Biochemist: The site on this target, a DUF5666 domain-containing protein from Pikeienuella, mixes aromatic rings with acidic and basic side chains. How can a small binder cover the greasy patches while satisfying the charges beside them? We start from a 64-residue minibinder.

Target: MYFHRRGFLGLLGAAALIRPAVAHHGYMAWDTENPIVLEGWISKEMDGFPHWEFWMRVDGEDWEVDIGDQYTLERAGFSSSGKEFKMRDNVIVEGVRPVDRSIRRILPSRITLEDGVPHDITVKG

Starting binder: SLIDEIIETRKNIIRLIEEIRDVRRYAEETGEMDEETRERLRFLMNLLIENIRKLIRLLREAAQ

In silico complex, binder last:
């Protein structure tokens, strides 16, 4: 059965090809009907040009905060590198989480840093 | 180092090209070529140009 053996190997290769990773925010099923508010402190500074993210610790667990592209970062009023996002600073993030509750990511709609100034995030997706 | 900056800048250029392509494709598929999307594309294109100029500058520095 030549076809079955090739198909089996192809399925293994396809699984490896698919594994990574959410390449795009459009791949994530966001729970847009149930917004949440995360309050914690920055556990990993802004990184990831041109898809910027930082991490925050909330009740002992780390969450990825998916800012978006460079346009989104700067239109929200942040510096071009997100240098304001400093380790251990308090942060409040309003947004939506994935429908899959095992995934700790948030798509932000508003971020407030220690200066208390809210920054609205316009997200397309 | 200068070499690390060249490598990183080249990676950023590639990523920006891919992002611009993805924004255009999404806008075409959804019909959402509104003013905000055009502004986003203009911004990303300008950023791409800035990074290309940066790469050229870095390459000139490396040749010295």
């Amino acid at each position: 059965m030549y076809f079955h053996r090739r198909g089996f190997l192809g399925l293994l290769g396809a699984a490896a090809l698919i594994r990574p990773a959410v390449a795009h925010h459009g791949y994530m099923a966001w729970d847009t009907e149930n917004p949440i508010v995360l309050e914690g402190w920055i556990s990993k500074e802004m990184d990831g040009f041109p898809h910027w993210e930082f991490w925050m610790r909330v009740d002992g667990e780390d969450w990825e905060v998916d800012i978006g592209d460079q346009y989104t970062l700067e239109r929200a009023g942040f510096s071009s590198s997100g240098k304001e996002f400093k380790m251990r600073d308090n942060v409040i993030v309003e947004g939506v989480r994935p429908v899959d509750r095992s995934i700790r990511r948030i798509l932000p709609s508003r971020i407030t840093l220690e200066d208390g100034v809210p920054h609205d995030i316009t997200v397309k997706g | 180092s200068l070499i690390d900056e060249i490598i990183e800048t080249r990676k950023n250029i590639i990523r920006l090209i891919e992002e611009i392509r993805d924004v255009r494709r999404y806008a075409e598929e959804t019909g959402e070529m509104d003013e905000e999307t055009r502004e986003r594309l203009r911004f990303l294109m300008n950023l791409l140009i800035e990074n290309i100029r940066k790469l050229i500058r870095l390459l000139r520095e490396a040749a010295q």

Structural biologist: All the structures and binding changes here are computed predictions, not observations. Two binder helices face the target's loop residues Phe49, Pro50, His51 and Asp69 and its helical residues Gln70, Tyr71, Glu74 and Arg75. Each round edits the binder and is compared with the incumbent, the best design so far.

Biochemist: What does Arg40Ala do?

Structural biologist: Predicted binding is reduced. From helix 2, Arg40 forms a salt bridge with the target's Asp69, lies against Tyr71 and hydrogen-bonds to Thr72. Alanine has neither the reach nor the charge for this, and the variant cannot be placed reliably.

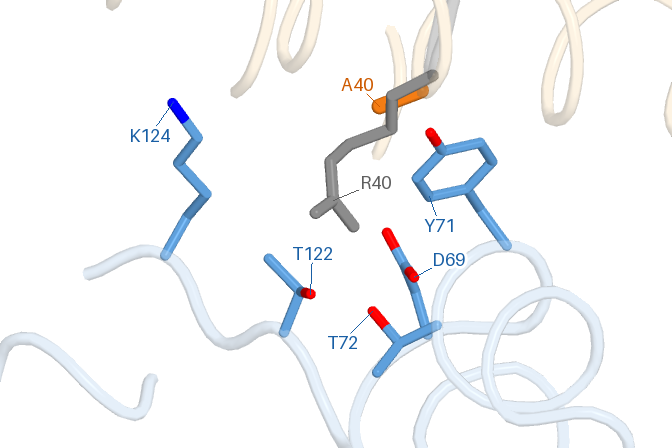
Arg40Ala laid onto the earlier pose near Asp69, Tyr71 and Thr72, with the old side chain gray, the new one orange and target residues blue. Dashes in these pictures mark polar contacts in a single prediction; the text follows the consensus of the predictions, so the two can differ.

Biochemist: And Leu47Phe?

Structural biologist: It ranks higher and becomes the incumbent. Both side chains, on helix 2, meet the target's Phe49 and Gln70, but the larger ring probably fills that space better. Elsewhere, binder Glu36 gains contact with target Lys124, while hydrogen bonds from binder Arg15 to the Phe49 backbone and from binder Glu39 to Tyr71 disappear.

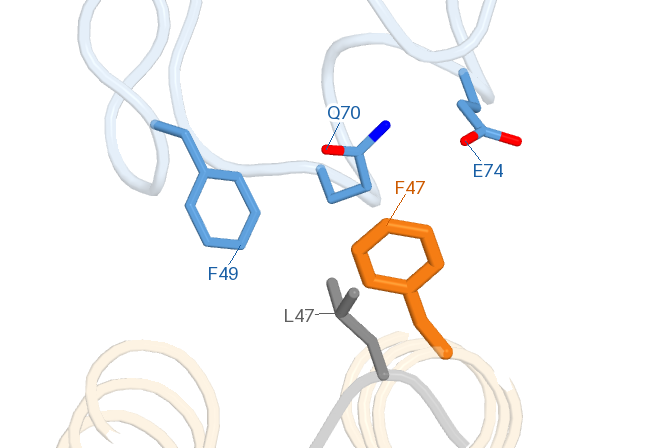
Leu47Phe with target Phe49, Gln70 and Glu74.

Biochemist: What about Asn12Asp?

Structural biologist: The calculation disfavors it. Either residue, on helix 1, rests against the target's Phe49, and a negative charge may be less comfortable beside that ring. A new hydrogen bond from binder Asp22 to target His24 does not make up the difference.

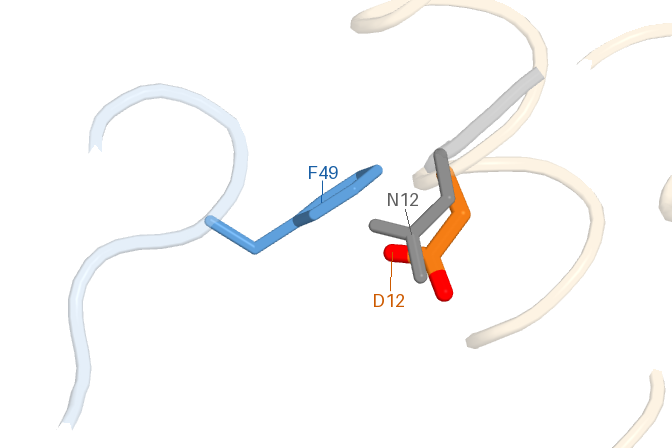
Asn12Asp beside target Phe49.

Biochemist: How does Glu39Phe fare?

Structural biologist: It is expected to hurt. In the incumbent, Glu39 on helix 2 leans on the target's Tyr71 and pairs with Arg75. Phenylalanine gives up the salt bridge and only grazes Tyr71, so the added ring seems to bring little in exchange.

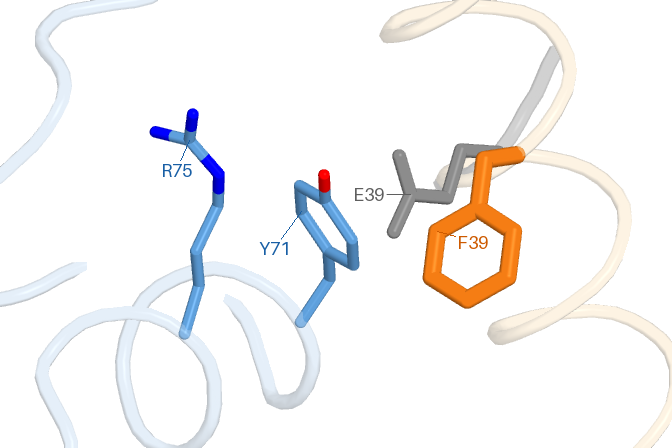
Glu39Phe with target Tyr71 and Arg75.

Biochemist: And Phe43Leu?

Structural biologist: Predicted binding is sharply reduced. Phe43, on helix 2, spreads across the target's Gln70, Tyr71 and Glu74, whereas the leucine variant has no dependable placement. Hydrophobicity alone appears insufficient without the broad, flat ring.

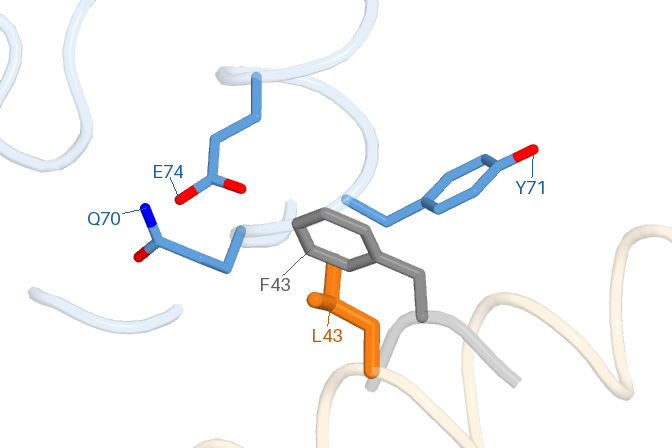
Phe43Leu with target Gln70, Tyr71 and Glu74.

Biochemist: What happens with Arg15Lys/Glu19Tyr/Arg38Lys?

Structural biologist: The set is favored and becomes the incumbent. On helix 1, Glu19 hydrogen-bonds to the target's His51 but sits near the like-charged Asp69. Tyr19 instead hydrogen-bonds to Asp69 and also touches His25, Pro50 and His51. Position 15 moves from target Pro50 to Phe49, while position 38 stays out of the interface. Target Lys124 trades a salt bridge with binder Asp34 for one with Glu36, and gains contact with Arg40. Relief of charge repulsion is plausible, but no single edit can take the credit.

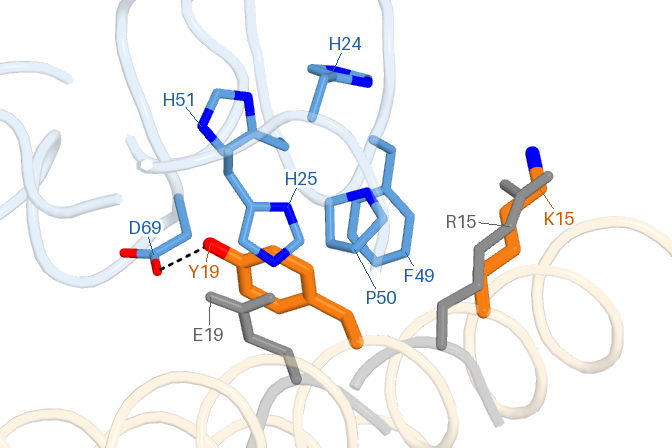
Glu19Tyr and Arg15Lys with target His25, Phe49, Pro50, His51 and Asp69.

Biochemist: What does Arg21Phe do?

Structural biologist: Predicted binding is essentially unchanged, so the incumbent stays. Neither side chain at this helix 1 position engages the target consistently, leaving the ring nothing there to cover.

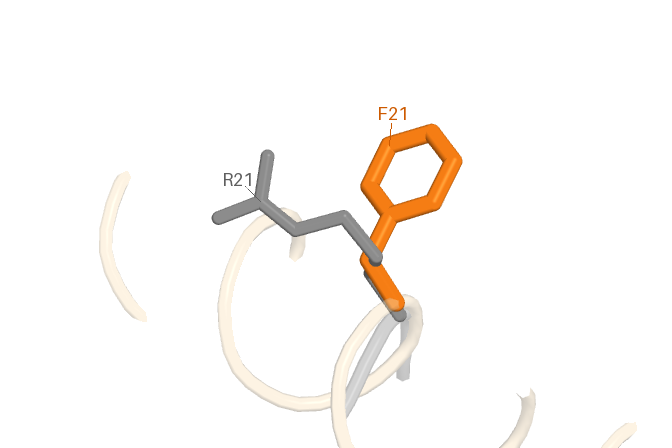
Arg21Phe, with no target residue close enough to draw.

Biochemist: And Glu18Pro?

Structural biologist: It is predicted to stabilize the complex, and is carried forward. Position 18, in helix 1, has no lasting contact with the target before or after. Proline usually strains a helix, and the contacts do not explain this gain.

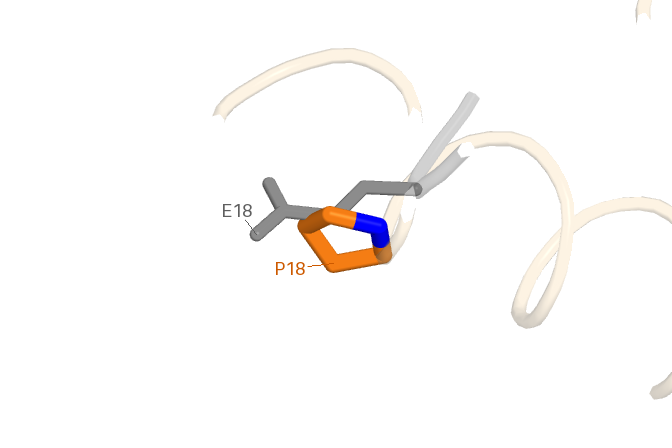
Glu18Pro, with no target residue within drawing range.

Biochemist: What does Asn12Asp do on this incumbent?

Structural biologist: This time it ranks about level, and is not kept. Aspartate still touches the target's Phe49, but the pose shifts. Its earlier cost may therefore depend on the surrounding sequence and placement.

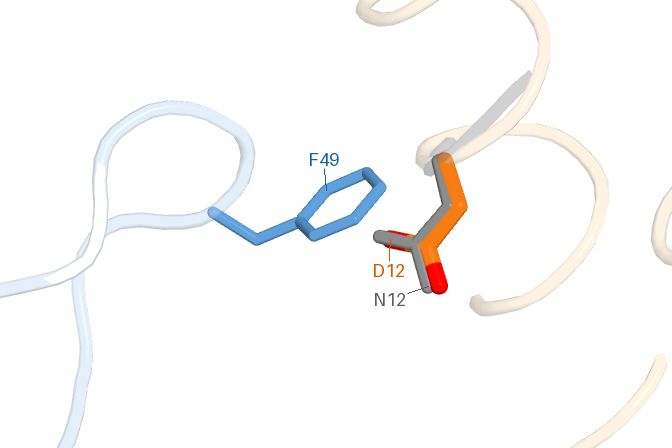
Asn12Asp beside target Phe49, with the old binder laid onto the new pose.

Biochemist: How about Tyr19Phe?

Structural biologist: The calculation is indifferent, so tyrosine stays. Phenylalanine loses the hydrogen bond to the target's Asp69, yet still lies against Asp69 and Pro50, and also meets His51. The hydroxyl thus looks dispensable when the ring remains.

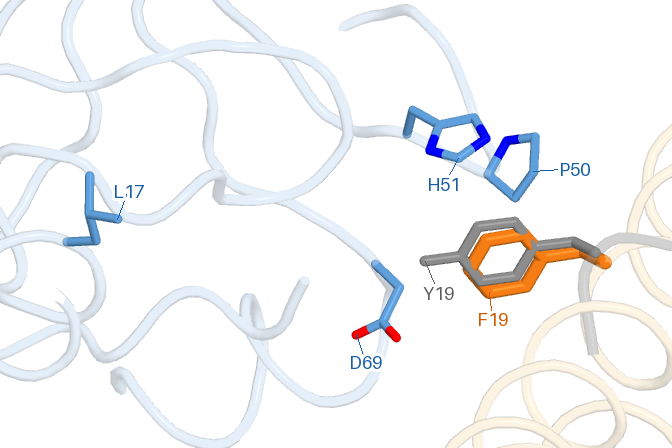
Tyr19Phe with target Pro50, His51 and Asp69.

Biochemist: And Arg25Thr?

Structural biologist: No real change in binding is predicted, and the incumbent holds. Neither residue at this helix 1 position settles against the target, which fits the lack of effect.

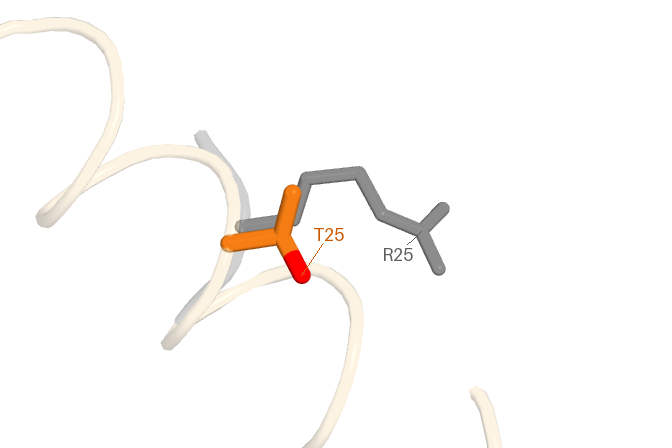
Arg25Thr, with no target residue near enough to show.

Biochemist: What about Lys54Glu?

Structural biologist: It is expected neither to help nor to hurt, and is set aside. The charge reverses on helix 2, but neither form has a regular partner on the target.

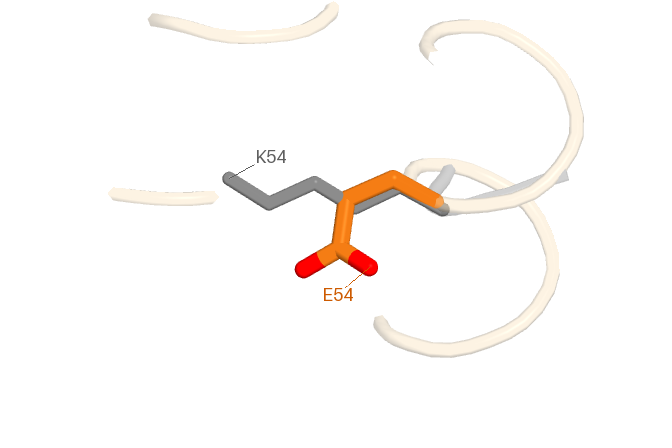
Lys54Glu, with no target residue close enough to appear.

Biochemist: How does Leu16Tyr fare?

Structural biologist: It is predicted to destabilize the complex severely. Leu16, on helix 1, nestles against the target's Phe49, and with tyrosine the binding arrangement becomes uncertain. The longer, polar-tipped ring probably does not fit there.

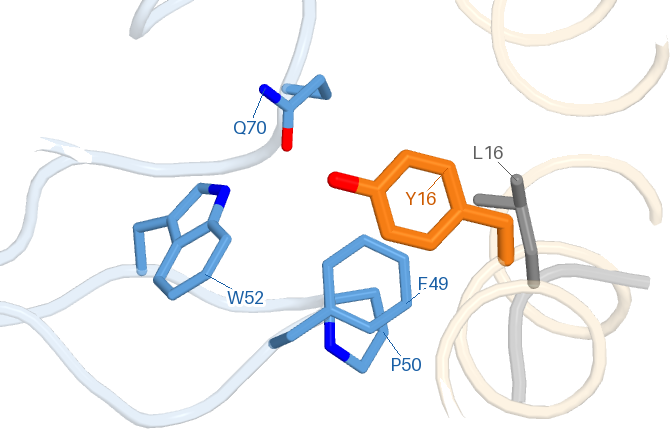
Leu16Tyr laid onto the earlier pose, near target Phe49, Pro50, Trp52 and Gln70.

Biochemist: And Arg40Leu?

Structural biologist: It ranks far lower. Arg40 now hydrogen-bonds to the backbone of the target's Gly125, besides pairing with Asp69 and lying against Tyr71. Leucine, like alanine, yields no trustworthy complex, suggesting that nonpolar bulk cannot replace arginine's charged, hydrogen-bonding tip.

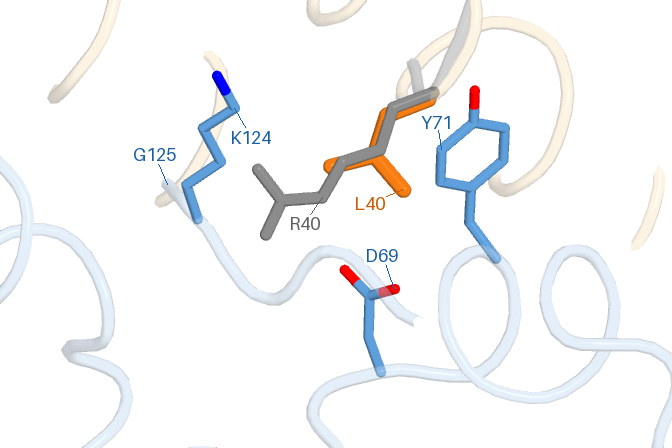
Arg40Leu laid onto the earlier pose, near target Asp69, Tyr71 and Gly125.

Biochemist: What does Asp22Gly do?

Structural biologist: Predicted binding stays about the same, so it is not adopted. Asp22, on helix 1, has no persistent target partner, and glycine merely brushes target Val22. Binder Glu36 gains a hydrogen bond to target Tyr71 and contact with Val123, without evident net benefit.

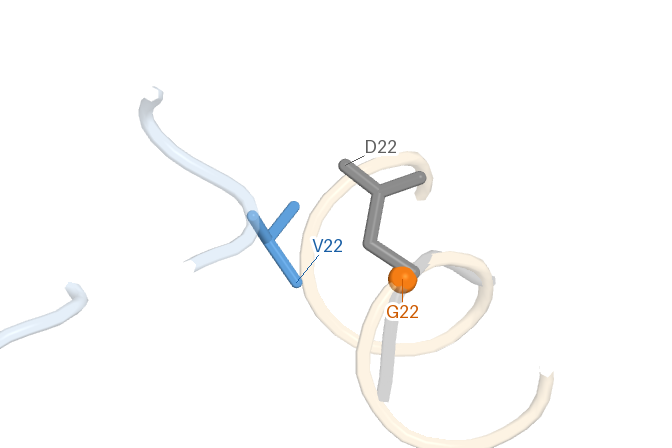
Asp22Gly near target Val22, with the old binder laid onto the new pose.

Biochemist: What about Glu36Lys?

Structural biologist: The calculation strongly disfavors it. Glu36, on helix 2, only skims the target's Tyr71, Arg75 and Lys124, yet the lysine variant finds no convincing position. Repulsion from those basic neighbors is a likely reason, since charges act without close packing.

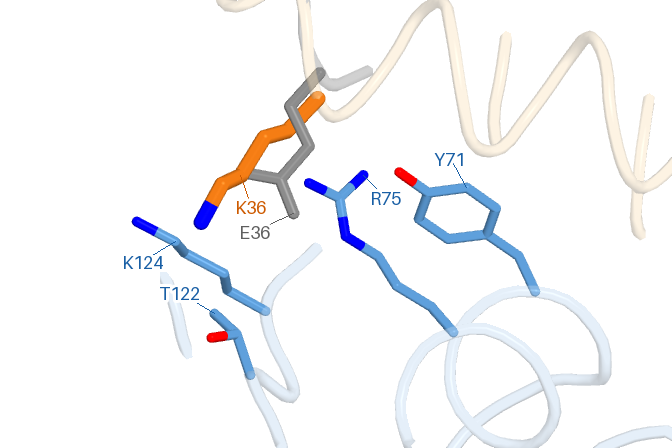
Glu36Lys laid onto the earlier pose, near target Tyr71, Arg75 and Lys124.

Biochemist: And Asn12Asp/Tyr26Gln/Glu39Asp?

Structural biologist: Together they are expected to hurt. Asp12 still meets the target's Phe49, but Gln26 on helix 1 loses the contact that tyrosine makes with target Ala23. The shorter Asp39 keeps touching Tyr71 but no longer pairs with Arg75. Either loss could matter, and the edits cannot be separated here.

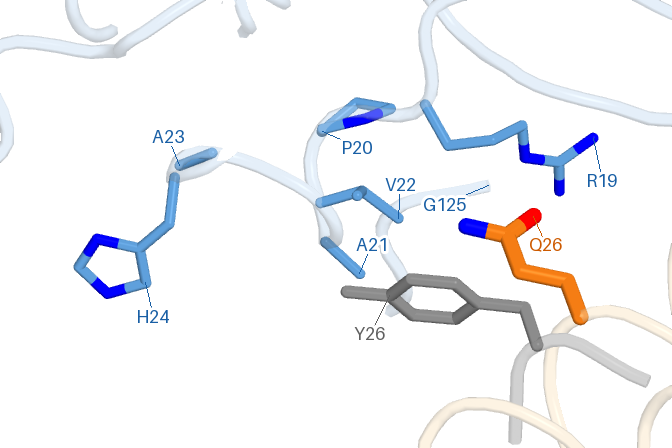
Tyr26Gln near target Val22, Ala23 and His24.

Biochemist: How does Glu32Asp fare?

Structural biologist: It ranks about even, leaving the incumbent in place. This binder loop position keeps its charge, and neither acid holds on to the target.

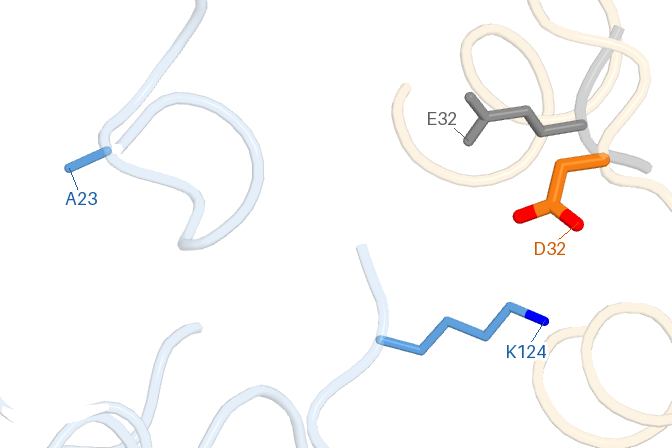
Glu32Asp with target Ala23 and Lys124.

Biochemist: And Leu44Tyr?

Structural biologist: Predicted binding is greatly reduced. Leu44, on helix 2, sits against the target's Asp69, and the tyrosine variant cannot be positioned with confidence. A bulkier ring may crowd the neighboring interface.

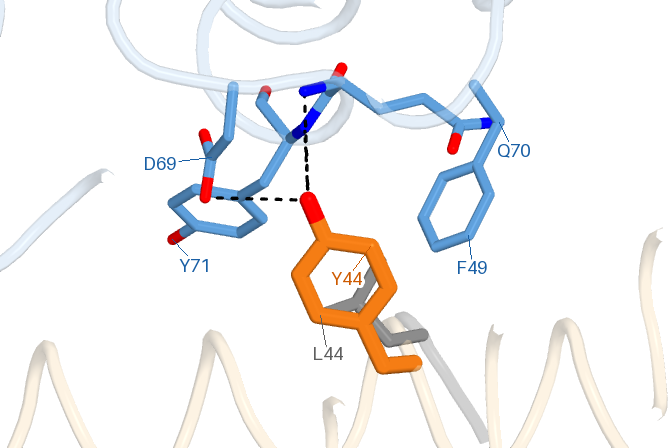
Leu44Tyr with target Phe49, Asp69, Gln70 and Tyr71.

Biochemist: Which design is best overall?

Structural biologist: The one carrying Arg15Lys/Glu18Pro/Glu19Tyr/Arg38Lys/Leu47Phe. It ranks far higher than the start, and its interface is predicted with confidence.

Final binder: SLIDEIIETRKNIIKLIPYIRDVRRYAEETGEMDEETKERLRFLMNFLIENIRKLIRLLREAAQ

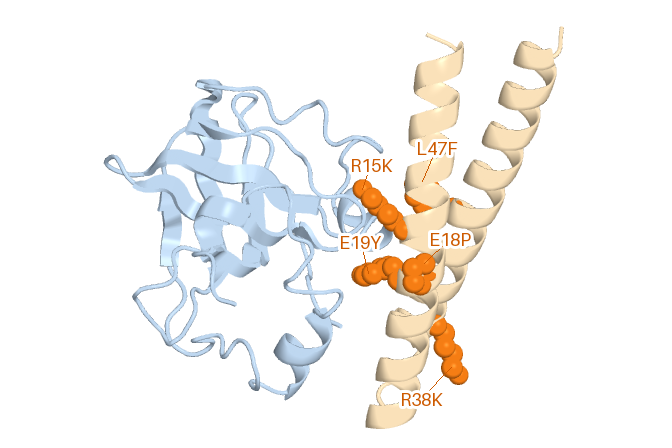
The whole final complex, with the target pale blue, the binder pale orange and side chains that differ from the start as orange spheres.

Biochemist: So what does this target want from a binder?

Structural biologist: The predictions favor closely fitted nonpolar side chains flanked by complementary charges. On the binder, they favor Phe43 across the target's Gln70, Tyr71 and Glu74, and Phe47 against Phe49 and Gln70. Leucine suits binder positions 16 and 44, where tyrosine is strongly disfavored. At 19, either tyrosine or phenylalanine serves beside the target's Pro50 and Asp69. Binder Asn12, Lys15 and Tyr26 complete the surface, with less evidence for their individual importance.

Among charges, the predictions favor binder Arg40 facing target Asp69, Glu39 reaching Arg75, and Glu36 near Arg75 and Lys124. They argue against a nonpolar residue at 40, a positive charge at 36, losing the salt bridge at 39, or shrinking Phe43. The edits tried at 21, 22, 25, 32 and 54 make little predicted difference, and the unexplained gain from Pro18 is no general case for putting proline in helices.